The target is a Trm112 family protein from a Poribacteria bacterium.

Target sequence: MPIKEDLLQILCCPITKIPVRMLEPAELEQVNHQIATTKVANVGGEIVERPLDEGLITENDQTIYRVTANIPNMIPDEGIPVVTDLLSLTNS

Starting minibinder: SLNKAIEAAEYLANILMYKALSEILKITSSSKILRKLHKKVMKKREEMIKKVEKGELTEKDLEEIINDPKKIEKMTDEIIKEVLN

Predicted structure:
Amino acid sequence: MPIKEDLLQILCCPITKIPVRMLEPAELEQVNHQIATTKVANVGGEIVERPLDEGLITENDQTIYRVTANIPNMIPDEGIPVVTDLLSLTNS
Amino acid sequence: SLNKAIEAAEYLANILMYKALSEILKITSSSKILRKLHKKVMKKREEMIKKVEKGELTEKDLEEIINDPKKIEKMTDEIIKEVLN
């Protein structure tokens, strides 16, 4: 029933208007690892304390938005900027 | 069953969030407004789940809403109006 890609196509970053996609499982694992082992700050300057259930990321890989209980959190201040090492940024 | 009704309520809340979010993002990037939207949808989700647990809202009731675009649109518009007001 859910038309996941159709629904995602109507969403964009609230600031830049860049379209978003779902984090891949490997990307989600990487950001949650960083949340657990380092101090990851959101755009508003607060430390992210809990792992993400799922996430949305801008197609240019700049900002991650939390999804909890399938409900996207598209609050600009709570976005997680993709800084060096957040997704390990290592290419394979 | 009870689990199926809960899943339908969660799915309806998801639909409402995506549709309301897409409309609100056309007009604002305010953290205050978007936080209000998130809180409103989460509250509605919890209210529907509680009604399901009390037997006041059934899987059939929820499926009728989910499959009726006019009801979805009305609920979405109500959420948007409350969030922007």
């Amino acid at each position: 029933m859910p038309i996941k890609e159709d629904l995602l196509q109507i969403l964009c970053c609230p600031i830049t208007k860049i379209p978003v996609r779902m984090l891949e499982p490997a990307e989600l694992e990487q950001v949650n690892h960083q949340i657990a082992t380092t101090k990851v700050a959101n755009v508003g300057g607060e430390i992210v304390e809990r792992p993400l259930d799922e996430g949305l990321i801008t197609e240019n890989d700049q900002t991650i938005y939390r999804v909890t209980a399938n409900i996207p959190n598209m609050i600009p201040d709570e976005g997680i900027p993709v800084v060096t090492d957040l997704l390990s940024l290592t290419n394979s | 069953s009870l689990n199926k009704a809960i899943e339908a309520a969660e799915y309806l809340a998801n639909i409402l969030m995506y549709k309301a979010l897409s409309e609100i993002l056309k007009i604002t990037s305010s953290s205050k407004i978007l936080r209000k939207l998130h809180k409103k949808v989460m509250k509605k989700r919890e209210e529907m789940i509680k009604k399901v647990e009390k037997g006041e809202l059934t899987e059939k009731d929820l499926e009728e809403i989910i499959n009726d675009p006019k009801k979805i649109e009305k609920m979405t518009d109500e959420i948007i109006k409350e969030v922007l007001n």

All structures and binding outcomes here came from computation, and none was measured.

With Y11F and A13D together, predicted binding was about as strong as in the starting design, which remained the template. The binder's Tyr11 had packed against the target's Met1 and Pro2, whereas Phe11 found no steady partner. Asp13, like the alanine, only grazed target Ile71. New contacts elsewhere, including a hydrogen bond from binder Arg45 to the target's Ala69 backbone, may have offset the loss.

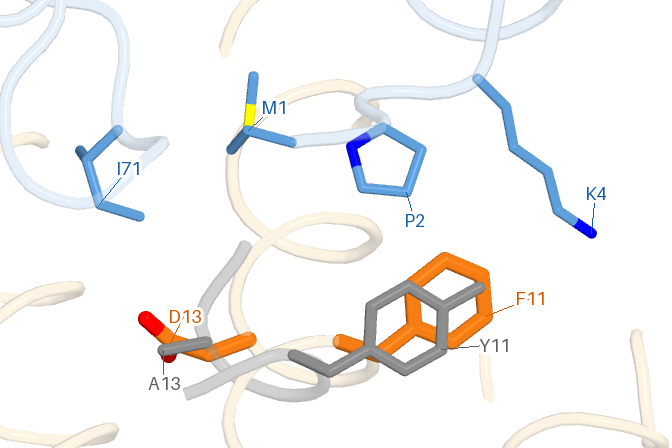
Y11F and A13D near target Met1, Pro2 and Ile71, with old side chains gray, new ones orange and target residues blue. These views use one predicted model apiece and draw its polar contacts as dashes; a bond that most other predictions lack is treated as absent in the text.

The N14Q substitution enhanced predicted affinity and entered the template. In the binder's first helix, Asn14 had packed against target Asn70 and hydrogen-bonded to its backbone. The longer glutamine kept only the packing, so the contacts did not explain the gain.

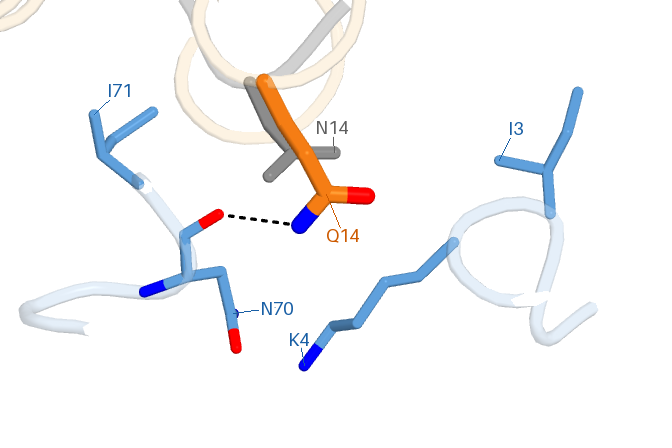
N14Q with target Lys4, Asn70 and Ile71.

The binder bearing S31W was predicted to engage the target far less tightly than the template did. Ser31, in the binder's second helix, had hydrogen-bonded to both the backbone and side chain of target Asp77. Tryptophan could not be placed with confidence, perhaps because its large ring did not fit such a close polar junction.

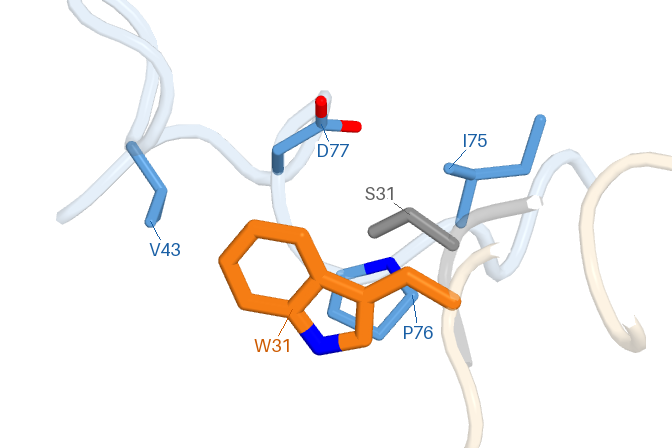
S31W with target Ile75, Pro76 and Asp77.

With L25M and V41M adopted, the target was held more tightly in the model, and both were carried forward. Binder Met25 kept leucine's packing on target Pro14 and its main-chain hydrogen bond to Lys17, and also reached Cys12, plausibly through its longer, flexible side chain. Binder Met41 lost valine's steady contact with target Ile71. This trial could not apportion the credit between them.

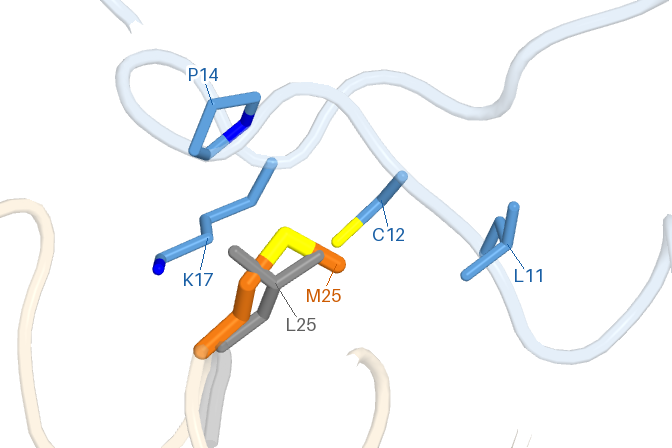
L25M with target Cys12, Pro14 and Lys17.

As for K19F, predicted binding was essentially unaffected, and the template kept lysine. Lys19, in the binder's first helix, had only brushed target Ile10, while phenylalanine settled against both Leu7 and Ile10. The extra hydrophobic contact brought no evident benefit.

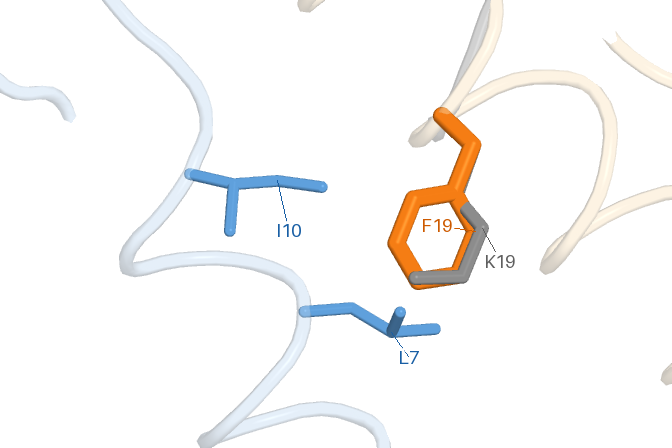
K19F with target Leu7 and Ile10.

When the binder carried M25Q and S29D, its predicted affinity fell, so neither was kept. Binder Gln25 hydrogen-bonded to the target's Cys12 backbone but gave up methionine's packing on Pro14. Asp29, in the binder's loop, stayed at the fringe near target Pro14 and Pro76, much like serine. Losing nonpolar cover over Pro14 was a plausible cause, though the added charge could also have contributed.

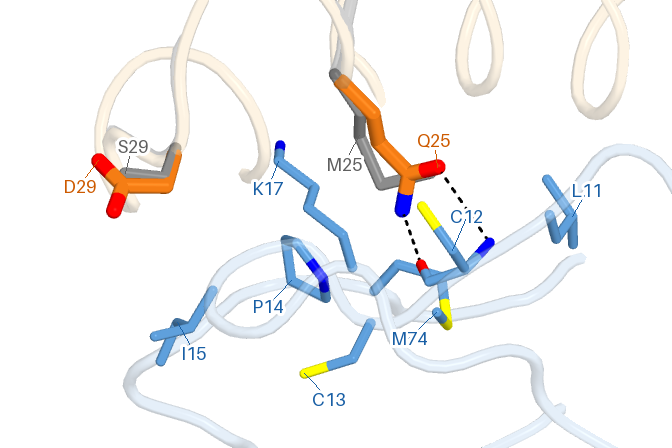
M25Q and S29D with target Cys12, Pro14, Ile15 and Lys17.

In the R35V variant, the modelled interaction was far weaker than in the template. Arg35, in the binder's second helix, had both leaned on target Ile75 and formed a salt bridge with Glu78. Valine retained only the Ile75 contact. The lost charge pair may have contributed, although valine is also shorter and a poorer helix former. Arginine stayed.

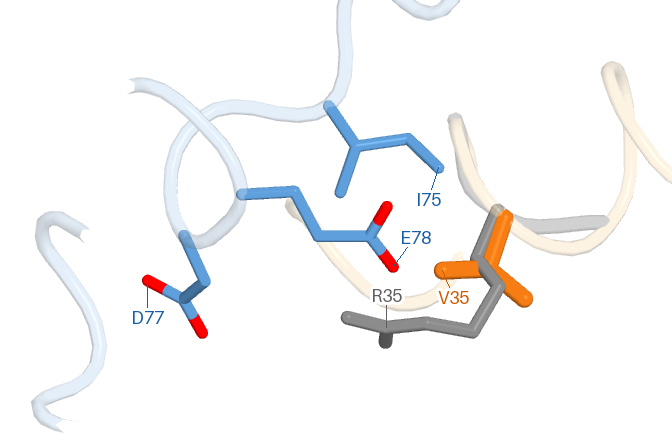
R35V with target Ile75, Asp77 and Glu78.

The Q14K and M25L substitutions together reduced predicted affinity and were dropped. Binder Lys14 packed against target Leu7, as glutamine did in this template, but introduced a positive charge beside that nonpolar residue. Binder Leu25 retained target Pro14 and Lys17 while losing Cys12. Either change could have been responsible.

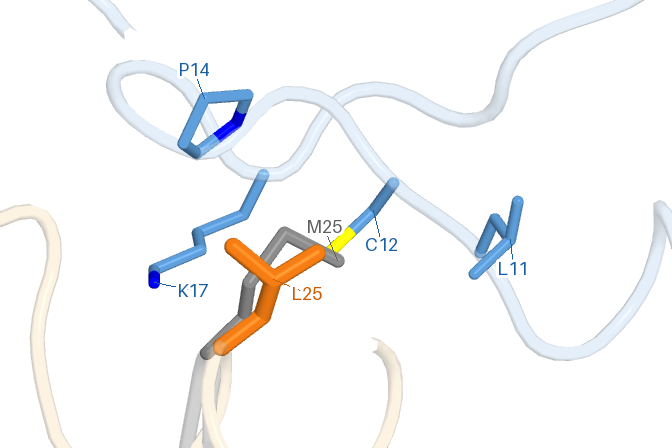
M25L with target Cys12, Pro14 and Lys17.

The binder bearing S31R engaged the target much less tightly than the template in the prediction, and was set aside. Arginine formed a salt bridge with target Asp77 but lost serine's close packing and hydrogen bonds there. Opposite charge apparently could not replace a short side chain seated against the target's backbone.

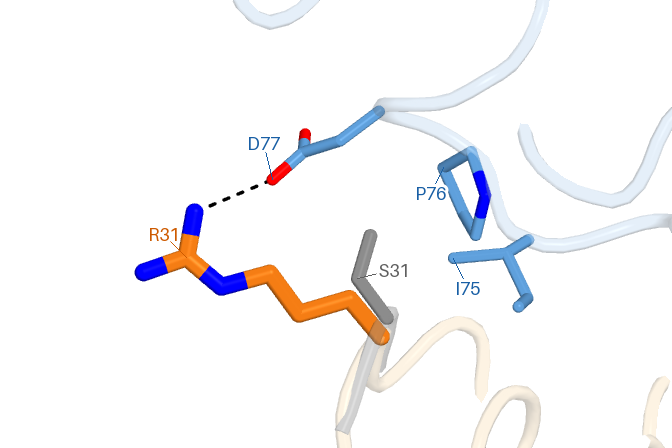
S31R with target Ile75, Pro76 and Asp77.

With M25D in place, the target was expected to be held far more weakly, so methionine remained. Binder Asp25 kept the main-chain hydrogen bond to target Lys17 and added a salt bridge to it, but no longer packed on Cys12 or Pro14. A short, charged side chain was probably a poor match for that largely nonpolar patch.

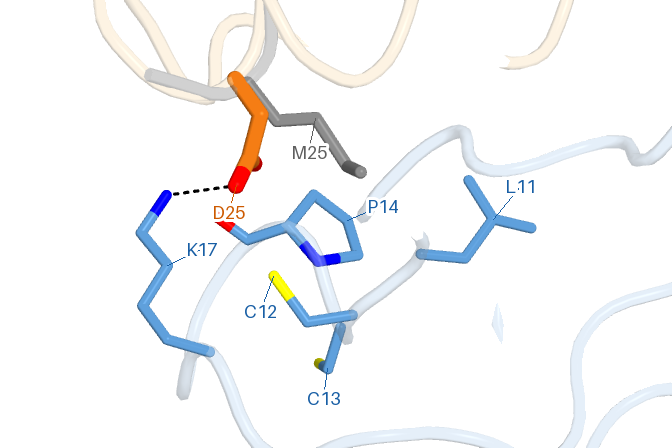
M25D with target Cys12, Pro14 and Lys17.

In the case of E7F, computed binding was about the same, and the template stood. Glu7, early in the binder's first helix, had no steady partner, while phenylalanine reached target Met1. Chain ends are often mobile, which may be why this contact added little.

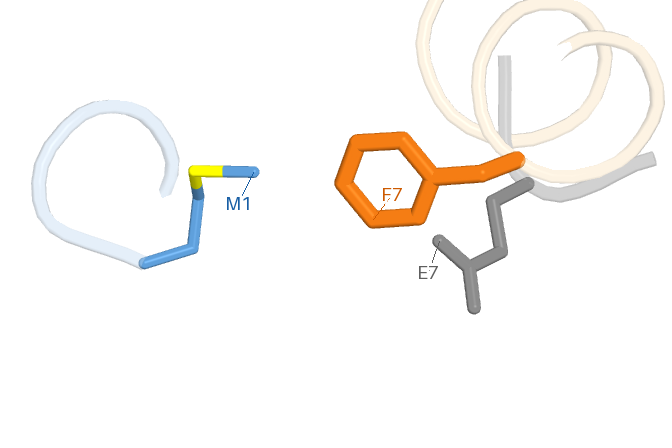
E7F with target Met1.

When the binder carried A13N, its predicted affinity fell steeply, and alanine was retained. Binder Ala13 had only skimmed target Ile71, and asparagine made no steady contact, a difference too small to explain the result. Asparagine is less favorable in a helix, but so is aspartate, which had been tolerated here alongside Y11F in the starting design.

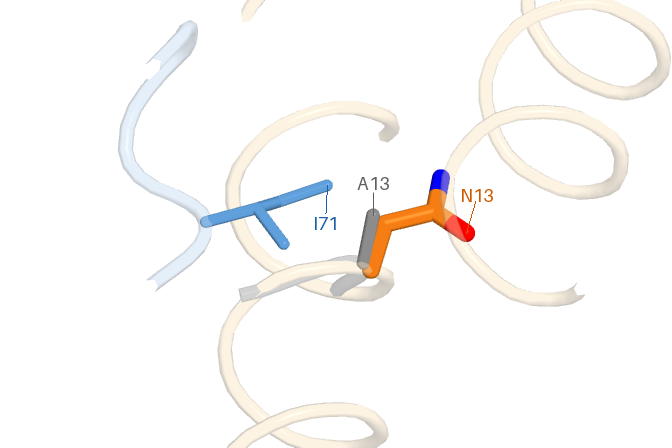
A13N with target Ile71.

In the S31L variant, predicted binding was much weaker than in the template, which kept serine. Leucine packed against target Ile75 and Asp77 but could not supply serine's hydrogen bonds, and binder Leu21 lost touch with target Pro72. As with tryptophan and arginine, a bulkier side chain seemed to spoil the close approach to Asp77.

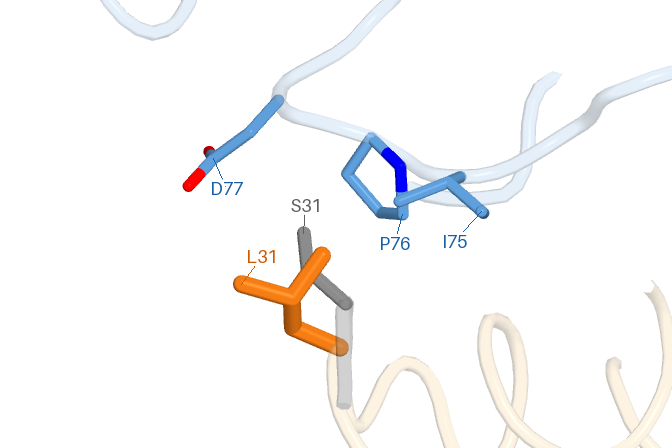
S31L with target Ile75, Pro76 and Asp77.

The M17A substitution enhanced modelled affinity and joined the template. Met17, in the binder's first helix, had packed on target Ile71 and Pro72, while alanine touched only Ile71. Meanwhile, binder His38 gained a hydrogen bond to the Pro72 backbone, and binder Arg45 came to rest on Ile71. Removing bulk may have let this target loop settle against the second helix.

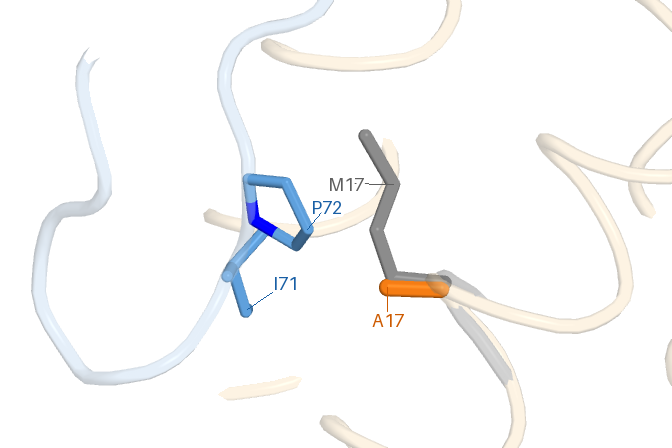
M17A with target Ile71 and Pro72.

The binder bearing L34R was predicted to engage the target far less tightly than the template, and was discarded. In the second helix, arginine preserved leucine's packing on target Ile75 and Pro76 and added a hydrogen bond to the Met74 backbone. However, binder Met25 lost its hold on target Pro14 and Lys17, and binder Gln14 left target Asn70. The long, charged side chain apparently disturbed the wider fit.

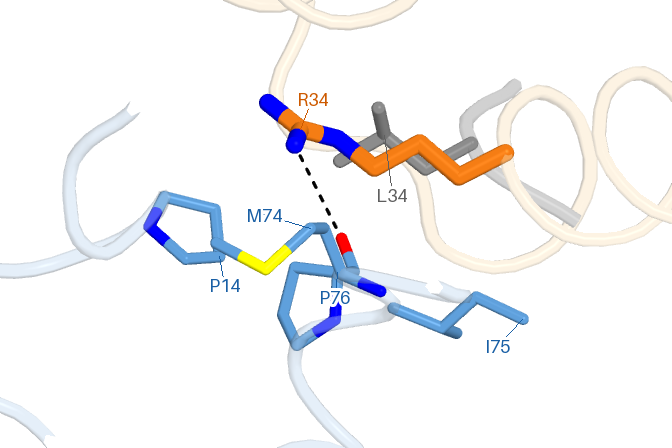
L34R with target Pro14, Met74, Ile75 and Pro76.

With S31D and R35I adopted together, the target was held about equally tightly in the model, so the template did not change. Binder Asp31 preserved the hydrogen bond to the target's Asp77 backbone and extended its packing to Ile75 and Pro76, despite the like charge of Asp77. Binder Ile35 kept the Ile75 contact without a salt bridge to target Glu78. That bridge was thus dispensable in this combination, and its loss alone may not have explained R35V.

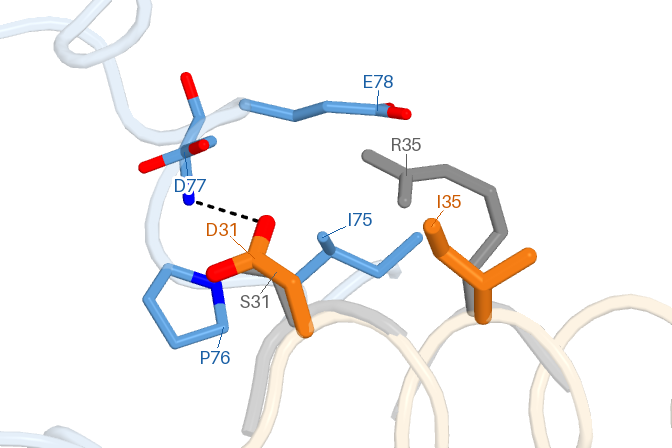
S31D and R35I with target Ile75, Pro76, Asp77 and Glu78.

As for Y18S, predicted binding was largely unaffected, and tyrosine stayed. Tyr18, in the binder's first helix, had covered target Leu7, Leu8, Leu11 and Pro72, while serine touched only Leu7 and Leu11. Binder Tyr11 and Gln14 made new contacts with target Lys4, and binder His38 lost its hydrogen bond to target Pro72. A shift toward the target's N-terminus may have compensated for the missing ring.

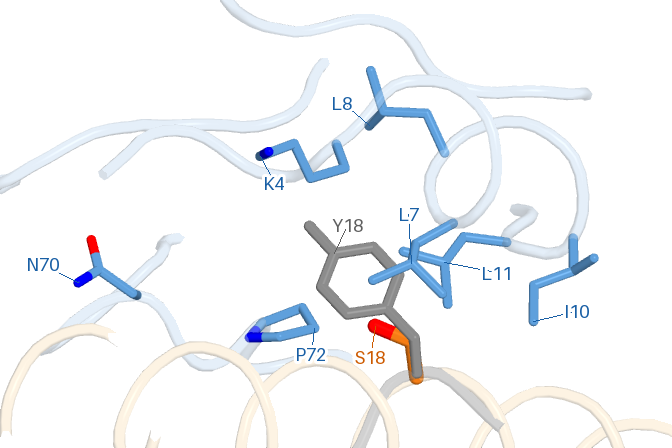
Y18S with target Leu7, Leu8, Leu11 and Pro72.

The best design carried N14Q, M17A, L25M and V41M. Its predicted binding was far better than the starting design's, and its interface was modelled with confidence.

Final sequence: SLNKAIEAAEYLAQILAYKALSEIMKITSSSKILRKLHKKMMKKREEMIKKVEKGELTEKDLEEIINDPKKIEKMTDEIIKEVLN

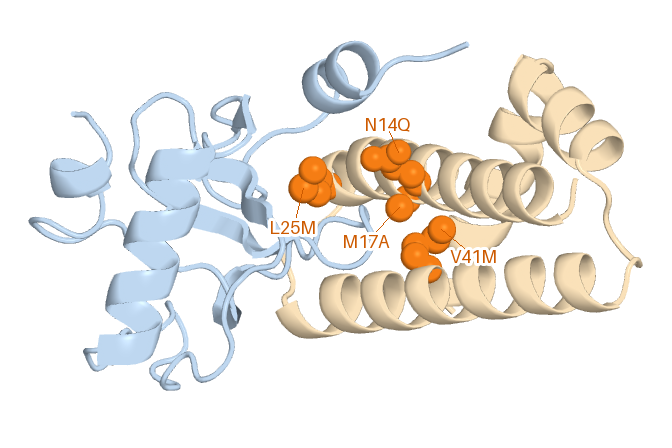
The final complex, with the target pale blue, the binder pale orange and the side chains changed from the start as orange spheres.

The predictions favored a binder whose first helix covered the target's Leu7 to Pro14 stretch while its second followed Ala69 to Glu78. Binder position 31 did best with a small polar side chain that hydrogen-bonded to the target's Asp77 backbone. Position 34 favored nonpolar leucine over arginine against target Ile75 and Pro76. Position 35 was well served by arginine spanning target Ile75 and Glu78, although isoleucine was tolerated alongside Asp31.

In the first helix, the predictions favored a flexible nonpolar residue at 25 over target Pro14, glutamine at 14 near target Asn70, and alanine at 17, which seemed to leave room for binder His38 to meet the target's Pro72 backbone. Binder Leu21, Met41 and Met42 supplied further nonpolar packing in the final model, while the ring of Tyr18 was replaceable despite its broad contact.

The changes to avoid, by these predictions, were bulk at 31, aspartate at 25, arginine at 34, valine at 35 and asparagine at 13. Added aromatics at 7 and 19 offered no clear gain, and new salt bridges did not compensate when existing packing or backbone hydrogen bonds were lost.